The target is a pentapeptide repeat-containing protein from a marine metagenome.

Target sequence: MGLFEISDLDKLEETGVCVKCDLSGANLSEANLTNAYLSSANLSNADLTNADLTGATLKLANLTGTNMRGVILTNAYLSSANLYRADLTSANLTSANLYKANLKVVNLTNANLSGANMTGSNLIRANLRGANLTSANLTNARLDNTNLTGTIFCGTKMPDESFNDSGC

Starting nanobody, numbered sequentially along the chain: EVQLVESGGGLVQPGGSLRLSCAASGRPISEFANGWFRQAPGQEREFVALILANGDDTDYSDSAKGRFTISRDNAKNTVYLQMNSLKPEDTGVYFCAALNRSLGGNNYWGQGTQVTVSS

Structure prediction before any mutation:
């Protein structure tokens, strides 16, 4: 019997498919991961700085402690992903699906979350300083101790389902 | 350019088997990693099975592992999915894909074939 394994990183690079893979600590800075299938992948403490994850599927992925500064997550599917303590400074999350995502203690400074679905997400102690929440949906989101200094609210559905237009 | 045509779907009882085929034209299927994906109504398309371009390495979703087998016949330019022990939750449209990020990231998809597992 031989246990032959192409590395999880090599599989991702060849196919764009790495479901339930162990990519913890991987260096994926500036990687082209557009439309990748990464459901339930372990990306904890990985470096995704400036990577392009447009349209990627990251449902249930472990993104704890991941460096995602400047990452592109436009239209990405992050339902129930764990982003605890991730760094998403200046990330582009336009129209991303963050339904029930764990965003506790996340850094979203200057991130673009316009149009994002953040329904039921946990943002306790998150930093949203300067973030753009235009047209974002925060229904049932938890915002306890969240830094909202300079956060842009325009057409934003708040946790109580009211709309916040203060930054239009 | 690659064209992919799936066939072999149908209605089956729980516990039954189906074999899906994905015939490729335009370019050899062996230039690509090949995958099967499925989509139930109102749900996102999900990964089922993968065979790498070298033809030796395969991977499966947890729901498929042990029940489904992906294979490829380069002479027939065709990828297969043998599905055994089918369950109602396997119901959906099954899509074949030709995947190759090292050639510029283009993925090619078939039109899909319906699999229905009646309870």
């Amino acid at each position: 019997m031989g246990l032959f394994e192409i590395s999880d990183l090599d599989k991702l690079e060849e196919t764009g498919v790495c479901v339930k893979c162990d990519l913890s600590g991987a260096n994926l800075s500036e990687a082209n991961l557009t439309n990748a299938y990464l459901s339930s992948a372990n990306l904890s403490n990985a470096d995704l700085t400036n990577a392009d994850l447009t349209g990627a599927t990251l449902k249930l992925a472990n993104l704890t402690g991941t460096n995602m500064r400047g990452v592109i997550l436009t239209n990405a599917y992050l339902s129930s992903a764990n982003l605890y303590r991730a760094d998403l400074t200046s990330a582009n999350l336009t129209s991303a699906n963050l339904y029930k995502a764990n965003l506790k203690v996340v850094n979203l400074t200057n991130a673009n979350l316009s149009g994002a679905n953040m329904t039921g997400s946990n943002l306790i102690r998150a930093n949203l300083r300067g973030a753009n929440l235009t047209s974002a949906n925060l229904t049932n989101a938890r915002l306890d101790n969240t830094n909202l200094t300079g956060t842009i609210f325009c057409g934003t559905k708040m946790p109580d389902e009211s709309f916040n237009d203060s930054g239009c | 350019e690659v064209q992919l045509v799936e066939s072999g779907g149908g209605l089956v009882q729980p516990g039954g088997s189906l074999r899906l085929s994905c015939a490729a034209s335009g370019r050899p299927i062996s230039e690509f990693a090949n995958g099967w994906f499925r989509q139930a109504p109102g749900q996102e398309r999900e990964f089922v099975a993968l065979i790498l371009a070298n033809g030796d390495d395969t991977d499966y979703s947890d729901s498929a592992k042990g029940r489904f087998t992906i294979s490829r016949d380069n002479a027939k330019n065709t990828v297969y999915l043998q599905m055994n022990s089918l369950k109602p939750e396997d119901t959906g449209v099954y899509f074949c894909a030709a995947l190759n990020r090292s050639l510029g990231g283009n993925n090619y998809w078939g039109q899909g074939t319906q699999v229905t597992v009646s309870s």

Every structure and outcome here comes from a predictive model, and no binding has been measured.

The first design carries Arg101Tyr in the binder's CDR3 and is expected to be a stronger binder than the starting nanobody. Arginine lies against target Thr15 and Gly16 and hydrogen bonds to the backbones of Glu14 and Thr34. Tyrosine gives up the Glu14 bond in this model but keeps the rest, adding packing against Leu33 and Ala36 and a bond to the Leu33 backbone. A flat ring with a polar tip appears to suit these uncharged loop residues. This design becomes the current lead.

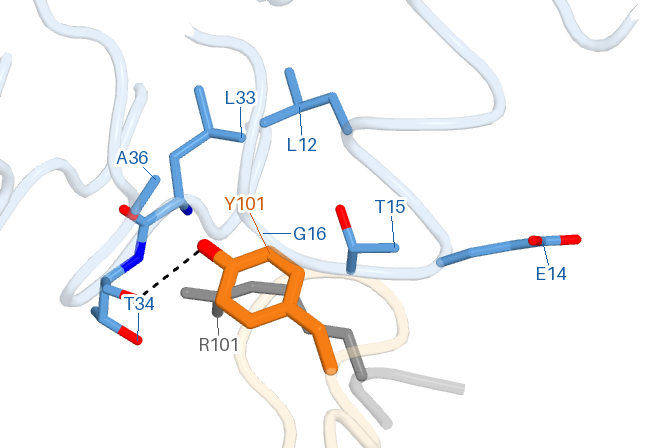
Arg101Tyr near target Thr15, Gly16, Leu33 and Thr34, with the old side chain gray, the new one orange and target residues blue. These views use one predicted model apiece and draw its polar contacts as dashes; the text goes by what most predictions agree on, which may be fewer bonds.

With Leu99Phe, also in CDR3, the nanobody is expected to be a much weaker binder than the current lead. Leucine rests against target Thr15, whereas the phenylalanine variant cannot be placed reliably on the target. The larger, stiffer ring may not fit, although there are no dependable contacts to confirm this.

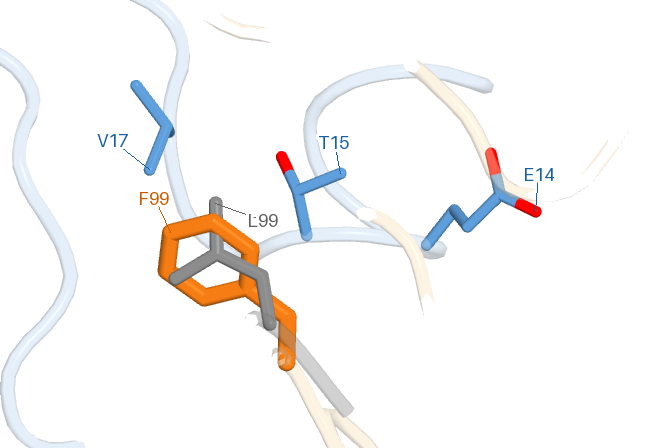
Leu99Phe beside target Glu14, Thr15 and Val17.

Ser102Thr gives a design that is expected to bind more weakly. The serine's main chain hydrogen bonds to that of target Glu13, while threonine only grazes Glu13 and Glu14. Because threonine branches next to the backbone, it may shift the loop out of position for that bond.

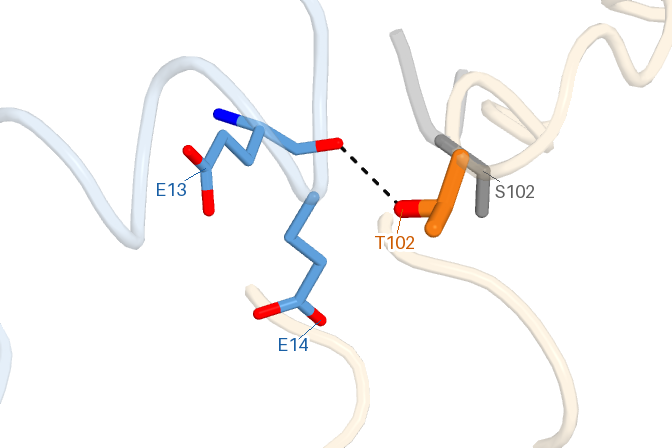
Ser102Thr with target Glu13 and Glu14.

In CDR2, Leu50Ile is also predicted to weaken binding. Both isomers sit against target Lys11, Thr15 and Val17, and the variant even gains contacts to target Glu14 from binder Ala33 and Ala53. The contacts do not explain the loss, though leucine's shape may simply fit better.

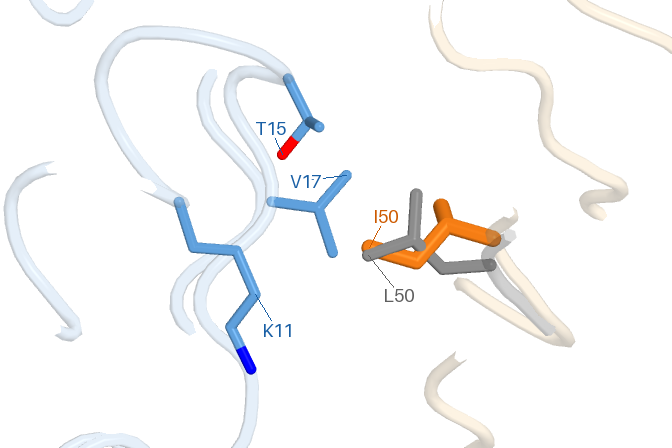
Leu50Ile among target Lys11, Thr15 and Val17.

Back in CDR3, Gly104Lys is expected to make a weaker binder. Glycine just brushes target Asn32 and Thr34, and lysine settles against Asn32 without forming a salt bridge. One possible cost is the loss of backbone conformations that glycine adopts more easily than other residues.

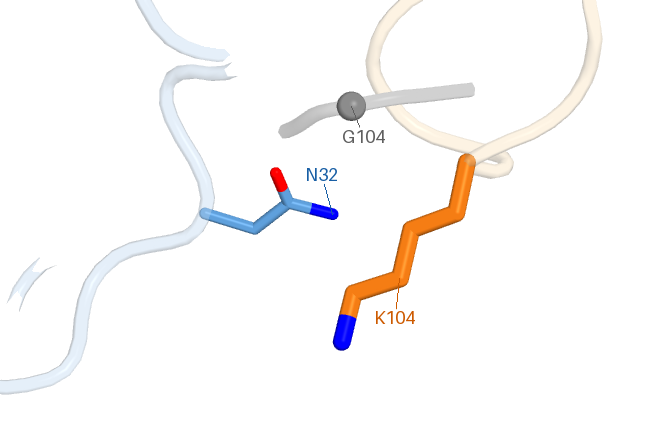
Gly104Lys near target Asn32, with the old binder superimposed on the new pose.

The Tyr101Ala design is expected to be a far weaker binder than the current lead. Tyrosine covers target Thr15, Gly16, Leu33 and Ala36 and bonds to the backbones of Leu33 and Thr34. Alanine does none of this and makes only glancing contact with Glu13 and Glu14, which suggests that the tyrosine side chain is an important anchor.

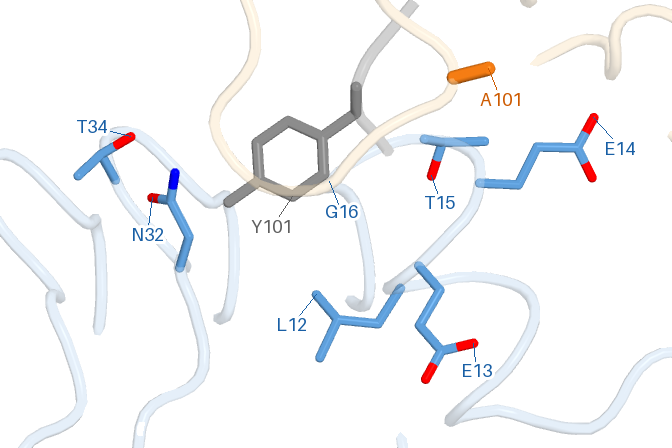
Tyr101Ala with target Glu13, Glu14, Thr15, Gly16 and Thr34.

Predicted binding also falls with Leu103Val. Neither side chain at this CDR3 position touches the target consistently, so contacts offer no explanation. Any effect is probably indirect, through the shape of the loop.

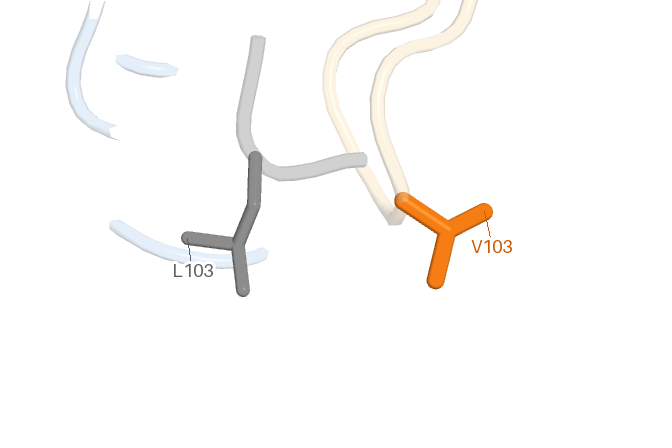
Leu103Val, with the old binder superimposed on the new pose and no target residue near enough to draw.

Tyr101Gly is expected to yield a weaker binder, though the drop is smaller than with alanine. The ring's packing and its bonds to target Leu33 and Thr34 vanish again. Glycine, however, makes a main-chain hydrogen bond with target Glu14, and the backbone of binder Ala53 also bonds to Glu14. These may partly make up for the missing side chain.

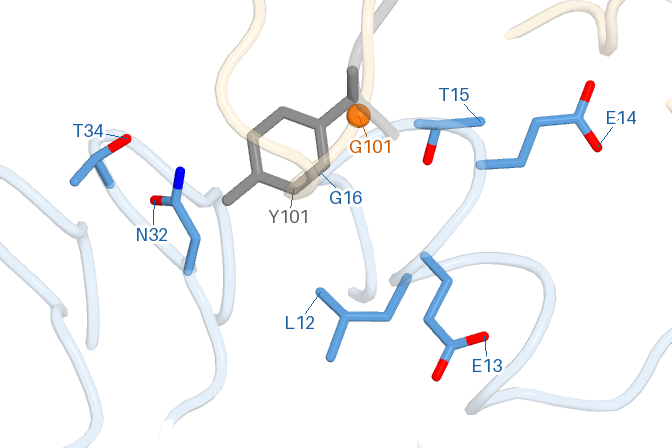
Tyr101Gly with target Glu14, Thr15, Gly16 and Thr34.

A much weaker binder is expected from Leu99Ser. Leucine's contact with target Thr15 gives way to a complex with no well-defined arrangement. Since a small polar residue fares as poorly as a large aromatic one, position 99 seems to need a medium-sized aliphatic side chain, perhaps to support CDR3 as well as to meet Thr15.

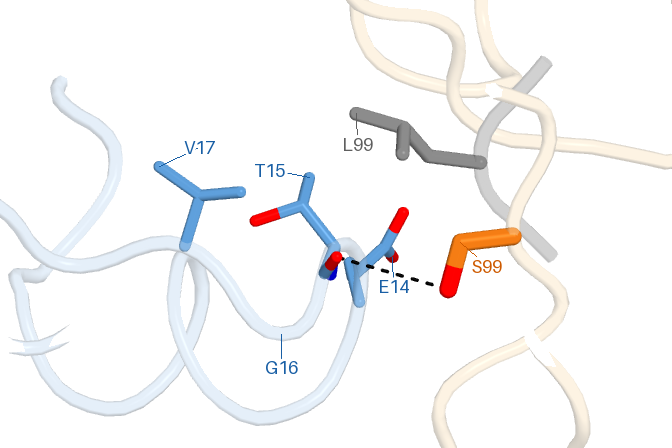
Leu99Ser beside target Glu14, Thr15, Gly16 and Val17.

Leu103Lys leaves predicted binding essentially unchanged. Like leucine, lysine has no lasting contact with the target. Its tolerance of a charge suggests that the position is exposed to solvent, and the current lead still carries Arg101Tyr alone.

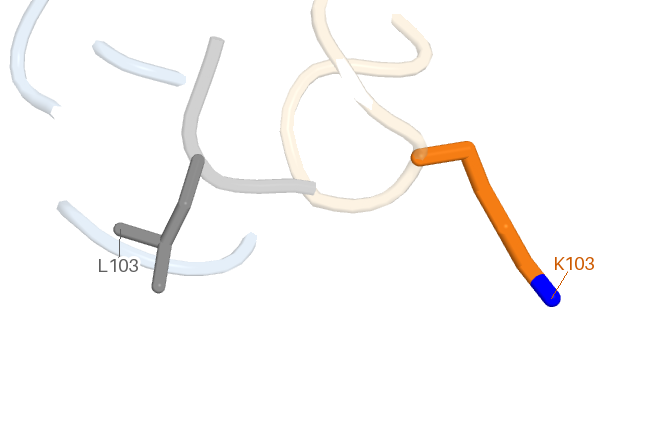
Leu103Lys, with the old binder overlaid on the new pose and no target residue within drawing range.

With Leu52Arg in CDR2, the design is expected to be a stronger binder. Leucine touches only target Ile6. Arginine instead lies along Lys11 and Glu14 in the target's helix and forms a salt bridge with Glu14, a natural use for a long chain with a positive tip. Binder Ala33 also gains packing against Glu14, and the Ala53 backbone hydrogen bonds to it. Those two gains accompanied Leu50Ile without a net benefit, so the arginine's own contacts are the likelier cause. Leu52Arg/Arg101Tyr becomes the current lead.

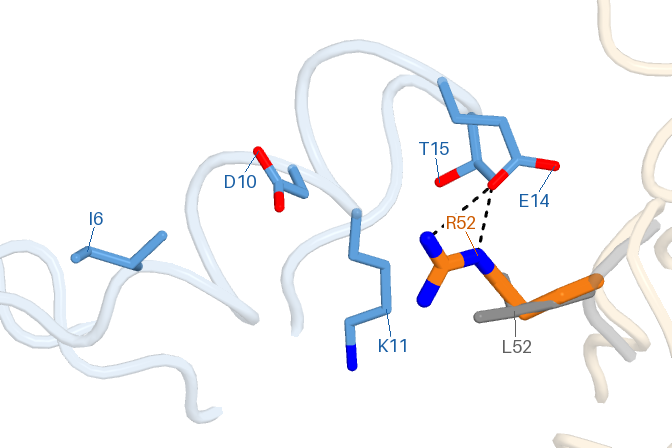
Leu52Arg with target Ile6, Lys11 and Glu14.

Against this new lead, Tyr101Trp is expected to be a weaker binder. Tryptophan keeps the main-chain bond to target Glu14 that tyrosine makes in this background, and its packing extends to Glu13, Thr34 and Ala36. Yet it lacks a hydroxyl, and the bonds to the Leu33 and Thr34 backbones disappear. Binder Gly104 also loses its backbone bond with target Asn32, and binder Trp109 leaves target Tyr37. Wider coverage apparently does not repay these losses.

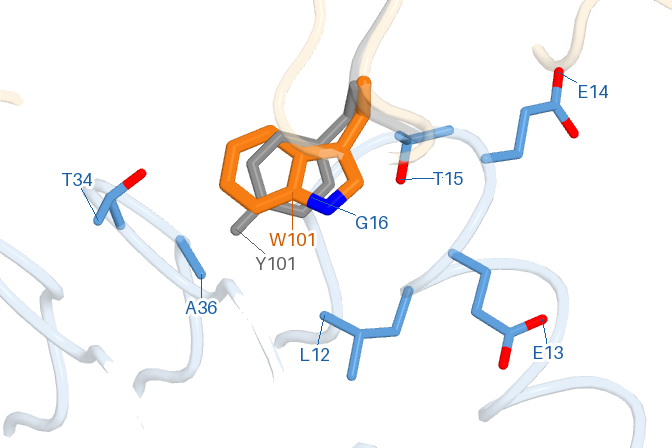
Tyr101Trp with target Glu13, Thr15, Gly16, Thr34 and Ala36.

The CDR2 edit Ala53Asn lowers the expected binding strength. Alanine's backbone hydrogen bonds to target Glu14, whereas asparagine makes no persistent contact. Binder Ala33 and Arg52 lose their packing on Glu14 too, and binder Trp109 loses target Tyr37. Asparagine probably disturbs the arrangement around the glutamate.

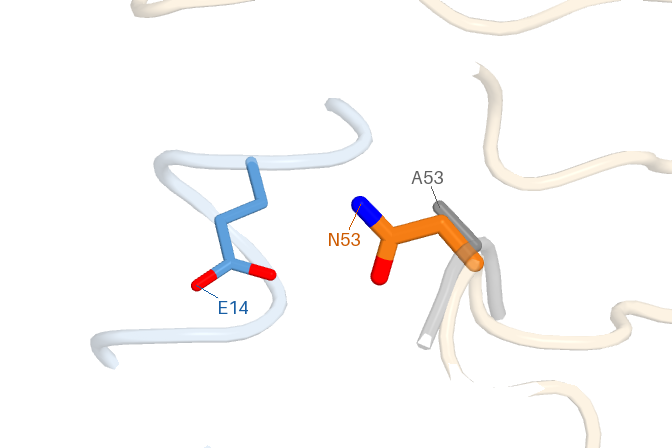
Ala53Asn next to target Glu14.

Arg52Ser is expected to be a far weaker binder. Arginine supplies the salt bridge to target Glu14 and packing along Lys11 and Glu14, and with serine the model finds no trustworthy binding mode. A short, neutral side chain presumably offers neither the reach nor the charge.

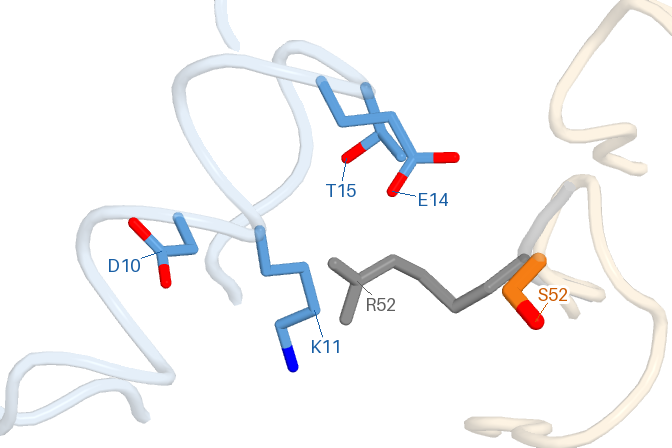
Arg52Ser near target Asp10, Lys11, Glu14 and Thr15, with the variant placed on the earlier design's pose.

The Ala53His design is expected to bind about as well as the current lead. Histidine preserves the backbone bond to target Glu14 and adds a further hydrogen bond and packing there. In CDR3, however, Leu103 loses its packing on target Glu13 and Gly104 its bond with target Asn32, so gains and losses may cancel. Compared with asparagine, histidine suggests that a larger residue is acceptable if the Glu14 bond survives. The lead keeps Ala53.

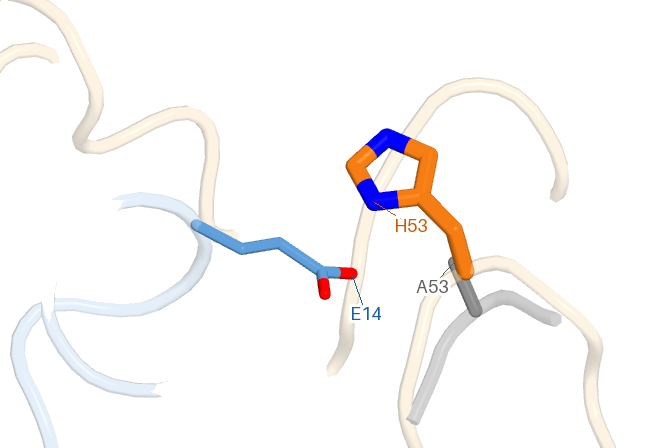
Ala53His next to target Glu14.

Leu103Pro is expected to make a stronger binder. In the current lead, with Arg52 present, Leu103 touches target Glu13 and shares a backbone hydrogen bond with it. Proline holds no regular contact with the target. Binder Ala33 also loses target Glu14, while Tyr101 and Gly104 lose their bonds to target Leu33 and Asn32, respectively. The contacts therefore do not account for the gain, but proline may stiffen CDR3 in a shape suited to binding. Leu52Arg/Arg101Tyr/Leu103Pro becomes the current lead.

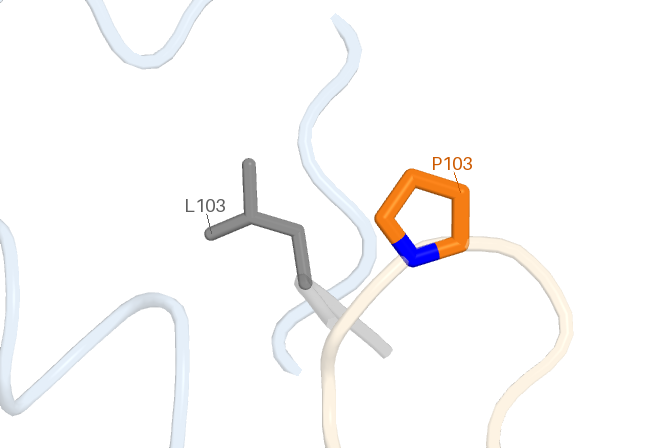
Leu103Pro, with the old binder superimposed on the new pose and no target residue close enough to show.

Further along CDR3, Asn107Tyr is expected to give a weaker binder. Asparagine has no stable target contact, while tyrosine hydrogen bonds to the backbone of target Thr15. Binder Tyr101 regains its bond to target Leu33, and binder Ser102 meets target Glu13. However, binder Ala33 loses its packing on Thr15, and framework Arg45 loses its hydrogen bond to target Tyr37. Making room for the ring may cost more than the new contacts return.

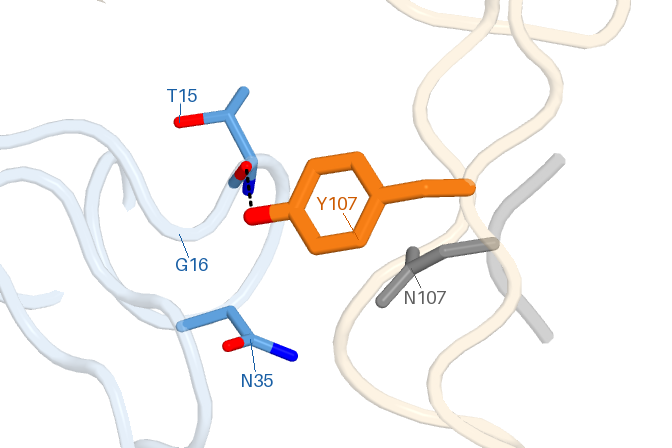
Asn107Tyr with target Thr15, Gly16 and Asn35.

The reversion Arg52Leu is expected to be a much weaker binder than the current lead. Leucine returns to target Ile6, abandoning the Glu14 salt bridge and the packing along Lys11 and Glu14. The bonds from binder Ala53 to target Glu14 and from binder Arg45 to target Tyr37 are lost as well. Together with the serine result, this points to arginine's charge and reach as supports for the surrounding interface.

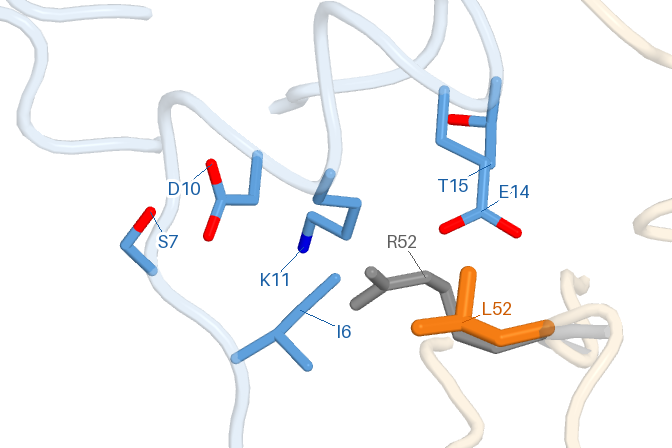
Arg52Leu with target Ile6, Lys11 and Glu14.

The best design overall is Leu52Arg/Arg101Tyr/Leu103Pro. It is expected to be a far stronger binder than the starting nanobody, and its interface is modelled with confidence.

Final sequence: EVQLVESGGGLVQPGGSLRLSCAASGRPISEFANGWFRQAPGQEREFVALIRANGDDTDYSDSAKGRFTISRDNAKNTVYLQMNSLKPEDTGVYFCAALNYSPGGNNYWGQGTQVTVSS

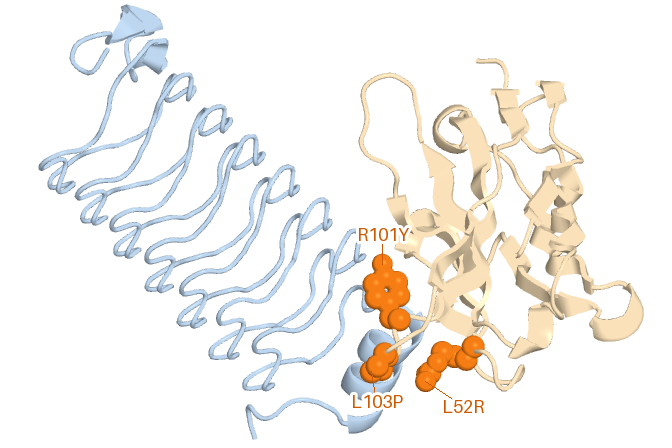
The final complex, with the target pale blue, the binder pale orange and the side chains that differ from the start shown as orange spheres.

The predictions favor a binder that grips the target's helix at Lys11, Glu14 and Thr15 and extends over the neighboring loops. At binder position 52 they favor a long, positive arginine paired with target Glu14, and at 53 a residue that preserves the backbone bond to that glutamate. At 101 they favor tyrosine, whose ring covers target Thr15, Gly16 and Leu33 and which hydrogen bonds to the Thr34 backbone. Leucine is preferred at 50 and 99, and in CDR3 so are serine at 102, proline at 103 and glycine at 104.

Other binder residues complete the modelled interface, although no edit tests them. Ala33 meets target Thr15, the aromatic Phe37 and Phe47 cover target Val17, Val19 and Tyr37, Arg45 bonds to target Tyr37, and Glu44 lies against target Tyr77. Asp59 and Asp62 form salt bridges with target Lys11 and Lys20.

The predictions argue most strongly against serine or leucine at binder position 52, phenylalanine or serine at 99, and alanine at 101. They also disfavor glycine at 101, asparagine at 53, and branching next to the backbone at 50, 102 and 103. Added bulk, as with Trp101 or Tyr107, is best avoided when its new contacts come at the expense of existing hydrogen bonds.